The target is an ACT domain-containing protein from Streptosporangiales.

Target sequence: MLAGRLDVAARLERRARSVRGRPGVTVPPPRVMILADASRTATVIEVRAHDRPGLLWRVGQALGSCGLQVRAAQVDTLGAEAVDVFYVVDEEGLPLEDPAALAAVREEVLAALR

Starting minibinder: RPRYILILKPGVSAAEAFATAEELMEDPEEFLRLARSRRRRGLRVVEFRDGDDIYMLIYFVPR

All structures and binding effects described here are predicted by computation, and none has been measured.

The first mutant makes two changes to the starting binder, G11->A and F18->N. G11, in a loop, only grazes target Q69, while F18, on the first helix, packs against target L56, G60, V70, A73 and F86. Predicted affinity falls sharply, and no reliable pose emerges. A small, polar asparagine probably cannot replace a ring in such a nonpolar patch, though the loss of glycine may also matter. The starting design remains the template, the best design so far, on which each mutant is built.

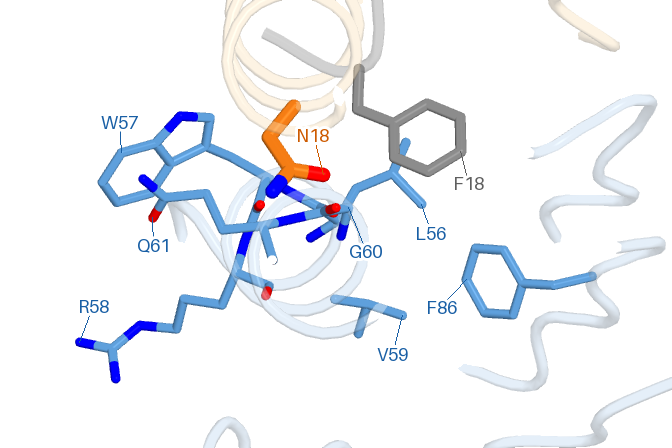
F18->N overlaid on the template's pose near target L56, G60 and F86, with the old side chain in gray, the new one in orange and target residues in blue. In every panel, a dashed line is a polar contact in that particular model; only those that persist from model to model count as bonds in the text.

The next mutant pairs L8->Y with A15->L. L8, on the binder's first strand, packs against target V70 and forms a backbone hydrogen bond with R71, and A15, on the first helix, rests against target Q61. Predicted affinity falls far below the template's. The model cannot place this mutant with confidence. Both changes add bulk at existing contacts, so crowding is plausible, but either could be responsible.

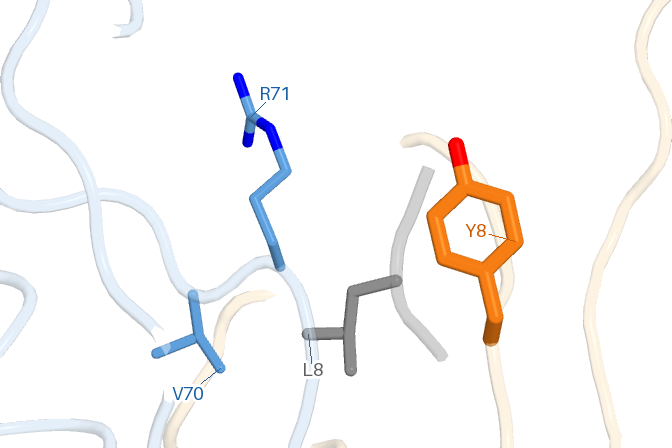
L8->Y overlaid on the template's pose beside target V70 and R71.

I7->F alters a first-strand residue that only brushes target R71 and A72. Predicted affinity rises, and this mutant becomes the template. F7 makes the same marginal contacts as the isoleucine, so the contacts do not explain the gain. The ring may help to steady the binder's own sheet.

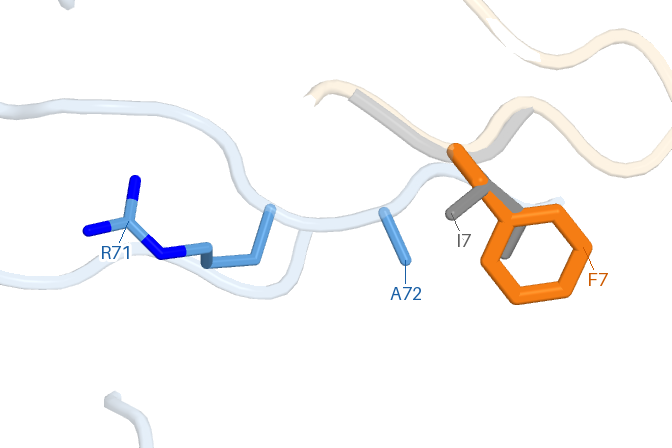
I7->F beside target R71 and A72.

L8->Q replaces the leucine that lies against target V70 and pairs with the backbone of R71. The result is a steep fall in predicted affinity, with no dependable pose. Glutamine is close to leucine in size and has the same backbone groups, which suggests that the nonpolar character of the side chain matters here.

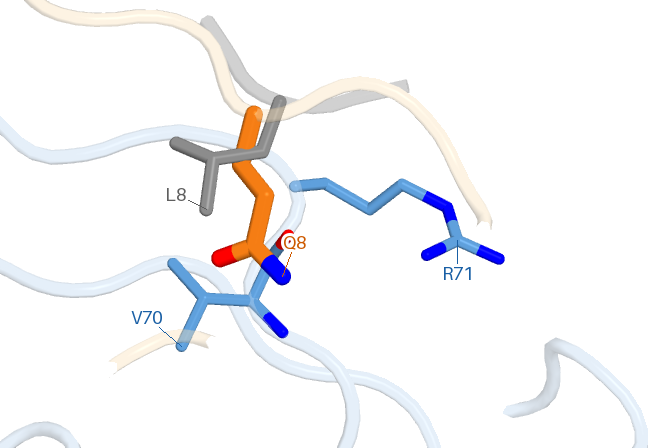
L8->Q overlaid on the template's pose next to target V70 and R71.

Y4->I acts earlier in the same strand, where the tyrosine forms a backbone hydrogen bond with target V75. Predicted affinity falls. I4 keeps that bond, but the pose shifts and binder L6 no longer packs against V75. The tyrosine side chain may therefore help position the strand, even though the residue's direct contact is through its backbone.

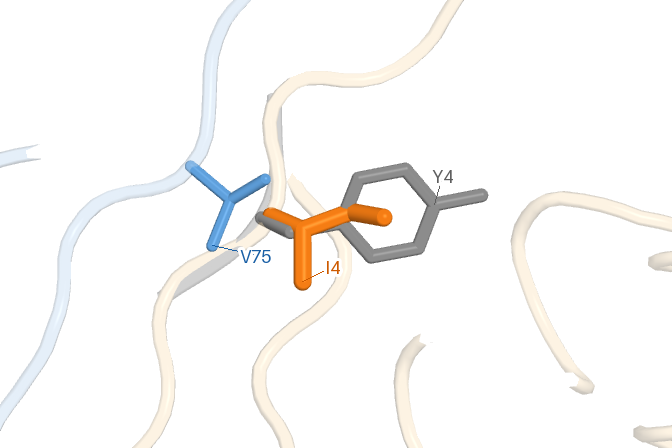
Y4->I near target V75, with the template overlaid on the new pose.

Another mutant combines Y4->T and L8->I. In the template, Y4 pairs with the backbone of target V75, and L8 pairs with R71 while packing on V70. Here too, predicted affinity falls. T4 and I8 preserve all of these contacts, yet the pose moves and binder L6 again loses its packing on V75. The resemblance to Y4->I points to removal of the tyrosine as the likely cause. Isoleucine at position 8 at least permits docking, although its own effect cannot be separated out.

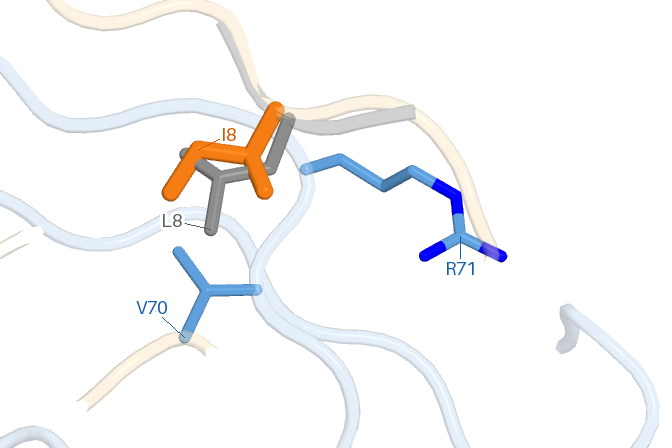
L8->I beside target V70 and R71, with the template overlaid on the new pose.

I5->P changes a first-strand residue that has only a glancing contact with target A73. Predicted affinity falls by a wide margin. P5 lightly touches A73 and Q74, while binder L6 loses its packing on A73 and M25 loses its packing on V75. New contacts elsewhere do not compensate: binder R3 meets target D76, E16 meets target R5, and E26 forms a salt bridge with target R15. Proline lacks a backbone NH and restricts the chain's geometry, so it probably distorts the strand between Y4 and L6, both of which pair with the target.

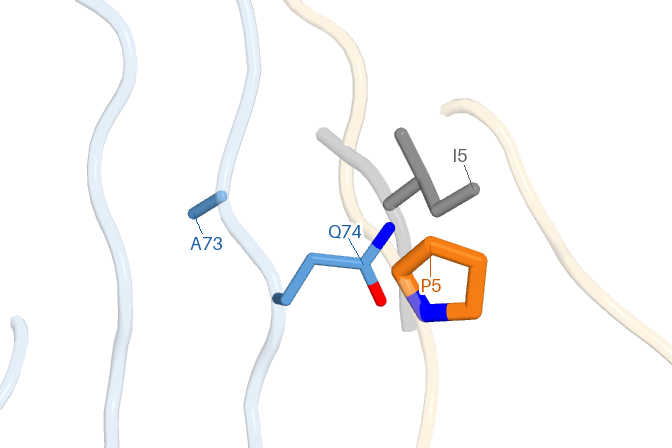
I5->P near target A73 and Q74, with the template overlaid on the new pose.

F18->L and A21->Y come together on the first helix. F18 covers the patch formed by target L56, G60, V70, A73 and F86, and A21 just reaches L56. There is a large fall in predicted affinity, and the docking becomes uncertain. Leucine is nonpolar but may fill the patch less completely than a ring, while tyrosine may not fit where an alanine sat. The pair does not show which matters more.

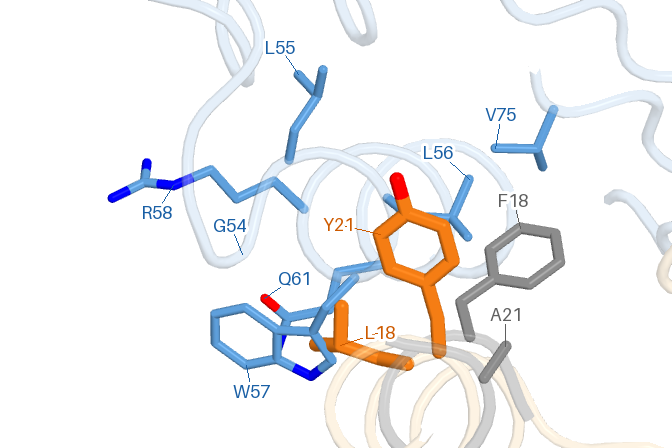
F18->L and A21->Y overlaid on the template's pose near target G54, L55, L56 and V75.

L8->D puts a charged residue in place of the leucine that packs on target V70 and hydrogen-bonds to the backbone of R71. Predicted affinity falls steeply, leaving no credible pose. An acid might seem a good partner for R71, but the leucine's side-chain contact is with the valine. As with glutamine, the likely cost is a polar group in a nonpolar site, now with a charge to bury as well.

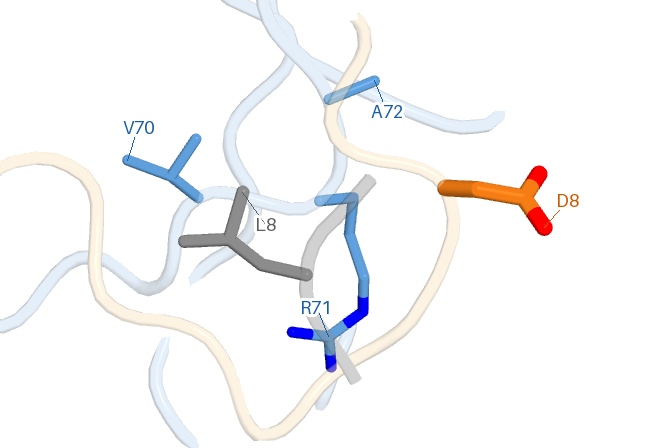
L8->D overlaid on the template's pose beside target V70, R71 and A72.

E22->Q removes a charge from the first helix. The glutamate hydrogen-bonds to the backbone of target G54, L55 and L56 and packs against G54 and L56. With the amide in its place, predicted affinity falls. Q22 keeps the packing but trades those hydrogen bonds for one to the backbone of target W57. This stretch is the start of a target helix, where backbone NH groups are typically exposed, and a carboxylate probably caps it better than a neutral amide can.

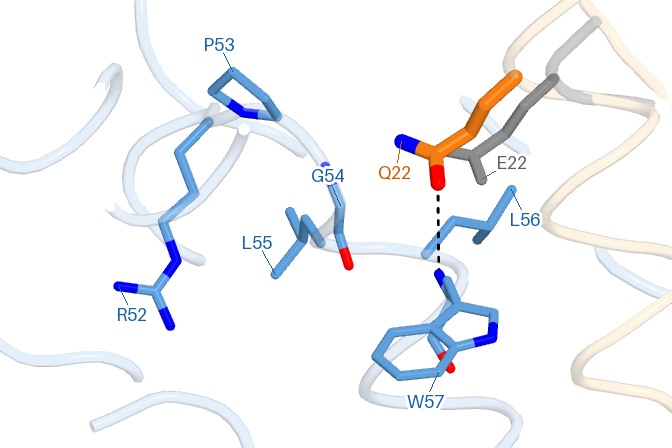
E22->Q beside target G54, L55, L56 and W57.

The following mutant carries A15->F and F18->M. A15 sits against target Q61, and F18 against L56, G60, V70, A73 and F86. Predicted affinity falls a long way, and the model finds no convincing placement. Moving the ring one helical turn may crowd Q61 while leaving a flexible methionine to cover the nonpolar patch. Every mutant so far that replaces F18 or enlarges A15 has fared badly, although each has carried a second change.

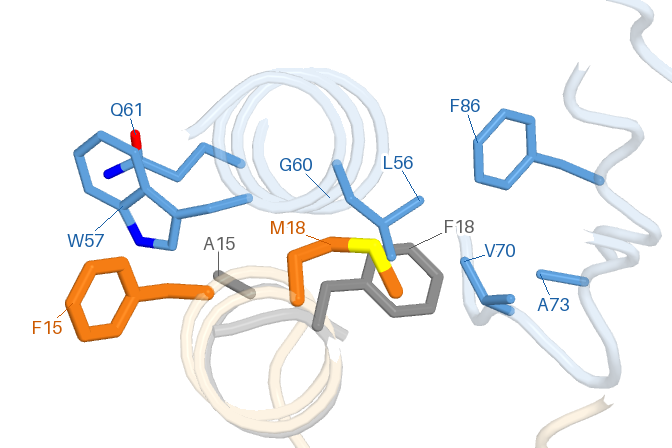
A15->F and F18->M overlaid on the template's pose near target L56, G60, Q61, V70 and F86.

D50->E, on the binder's second strand, is combined with V61->S, in a loop near its C-terminus. Neither original residue has a lasting contact with the target. Predicted affinity rises, so both changes join F7 in the template. E50 and S61 also stay clear of the target, leaving the gain unexplained by direct contacts. An effect on the binder's own fold is possible, and neither change can be credited alone.

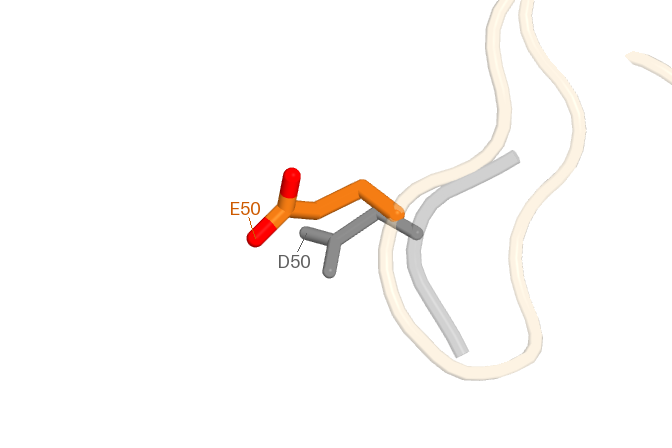
D50->E with the earlier binder overlaid on the new pose and no target residue close enough to draw.

E22->K reverses the charge of the residue that hydrogen-bonds to the backbone of target G54, L55 and L56. Predicted affinity falls sharply, further than it did with glutamine, and no trustworthy pose remains. This fits the capping interpretation: lysine's side chain cannot accept hydrogen bonds from backbone NH groups, and its charge is unfavorable at the partially positive start of a helix.

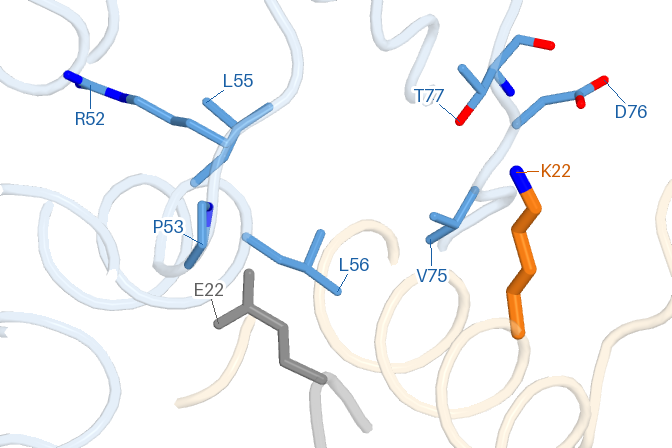
E22->K overlaid on the template's pose near target R52, P53, L55 and L56.

F31->L changes a residue on the binder's second helix that has no persistent contact with the target. Predicted affinity is essentially unchanged, and the template keeps F31. L31 makes no steady contact either. Elsewhere, binder E22 gains a hydrogen bond to the backbone of target W57 and E23 packs against target R11, without a clear benefit. Away from the interface, this position seems to tolerate a smaller nonpolar side chain.

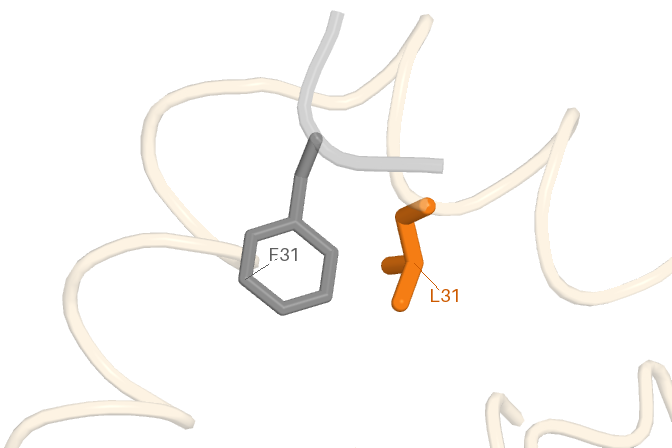
F31->L with the template overlaid on the new pose and no target residue close enough to draw.

E22->D and E23->A shorten neighboring residues on the first helix. E22 bonds to the backbone of target G54, L55 and L56, while E23 packs on target V8 and forms a salt bridge with R11. For this pair, predicted affinity falls. D22 still packs on G54 and L56, but its hydrogen bonding moves to the backbone of W57, and A23 has no stable contact. The pose shifts, and binder A14 loses its packing on target G60. Aspartate may be too short to cap the helix as glutamate does, though the missing salt bridge could also account for the fall.

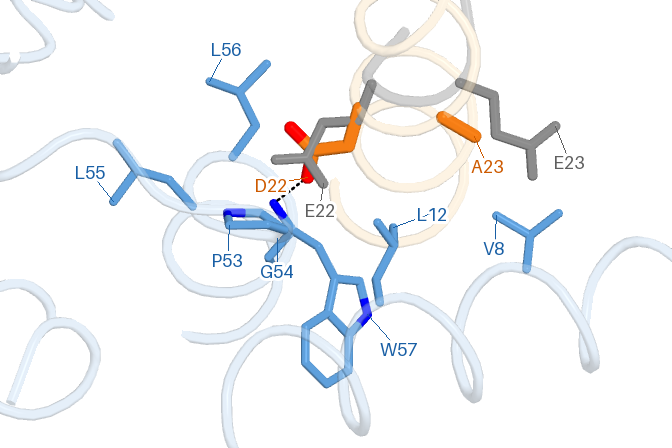
E22->D and E23->A near target V8, G54, L55, L56 and W57.

G11->I adds a branched side chain to the loop between the first strand and first helix, where the glycine skims target Q69. Predicted affinity falls heavily, and the binder has no well-defined pose. So light a contact hardly explains the size of the effect. The loop may need a backbone conformation that favors glycine, or may lack room for a side chain. Either would mean that G11->A could have contributed to the first mutant's result.

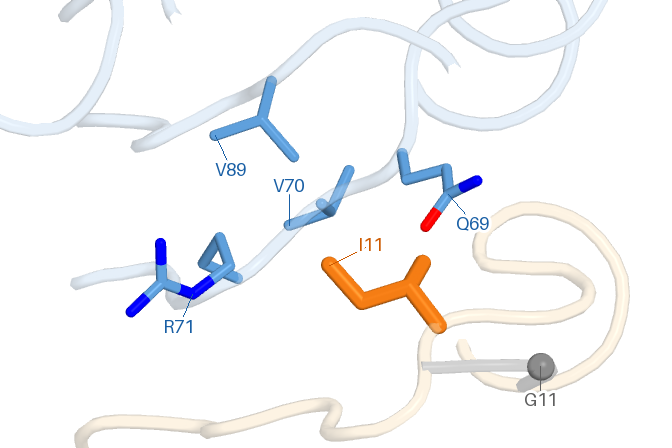
G11->I near target Q69, V70, R71 and V89.

L6->D changes a first-strand residue that forms a backbone hydrogen bond with target A73 and packs against both A73 and V75. A large fall in predicted affinity follows, again without a reliable pose. Aspartate probably gives up that packing and places a charge against a nonpolar surface. It is also a poor strand former, which may weaken the backbone pairing.

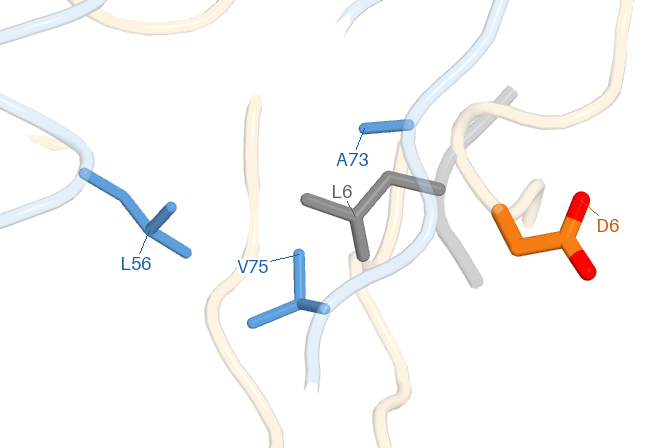
L6->D near target L56, A73 and V75.

The best design overall carries I7->F, D50->E and V61->S. Its predicted affinity is higher than that of the starting binder, and its interface is modelled with confidence.

Final sequence: RPRYILFLKPGVSAAEAFATAEELMEDPEEFLRLARSRRRRGLRVVEFREGDDIYMLIYFSPR

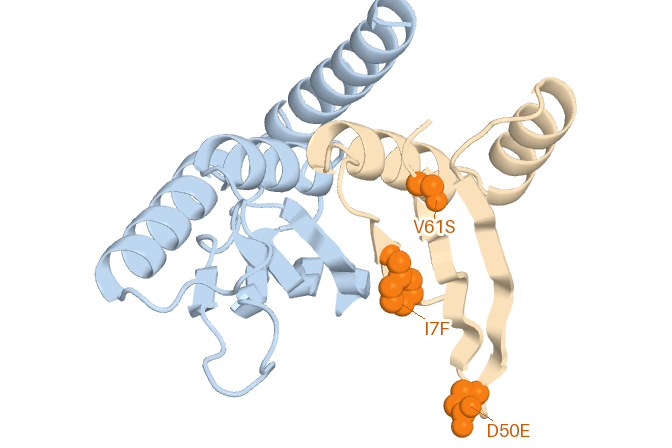
The final complex, with the target in pale blue, the binder in pale orange and the side chains that differ from the start as orange spheres.

For this target, the predictions favor a binder strand that pairs with the target's strand, through backbone hydrogen bonds from binder positions 4, 6 and 8 to target V75, A73 and R71. Leucines at 6 and 8 supply nonpolar packing on target A73, V75 and V70. Tyrosine is preferred at 4, phenylalanine improves on isoleucine at 7, and glycine suits the loop at 11.

On the binder's helix, the predictions favor F18 over the patch of target L56, G60, V70, A73 and F86, and a small residue at 15 facing Q61, though both conclusions rest on paired changes. Glutamate is the best residue tried at 22, where it bonds to the backbone of target G54, L55 and L56. Binder A14, A19 and M25 add packing on target G60 and V70, W57, and V75, respectively. The final model also has salt bridges from binder R3, E16 and E23 to target D76, R5 and R11, none of them tested alone.

The predictions disfavor aspartate at 6, polar residues at 8, proline at 5, bulk at 11, and removing or reversing the charge at 22. The gains in predicted affinity come from positions with little or no target contact, so the results favor keeping the central contacts intact and exploring the residues around and behind them.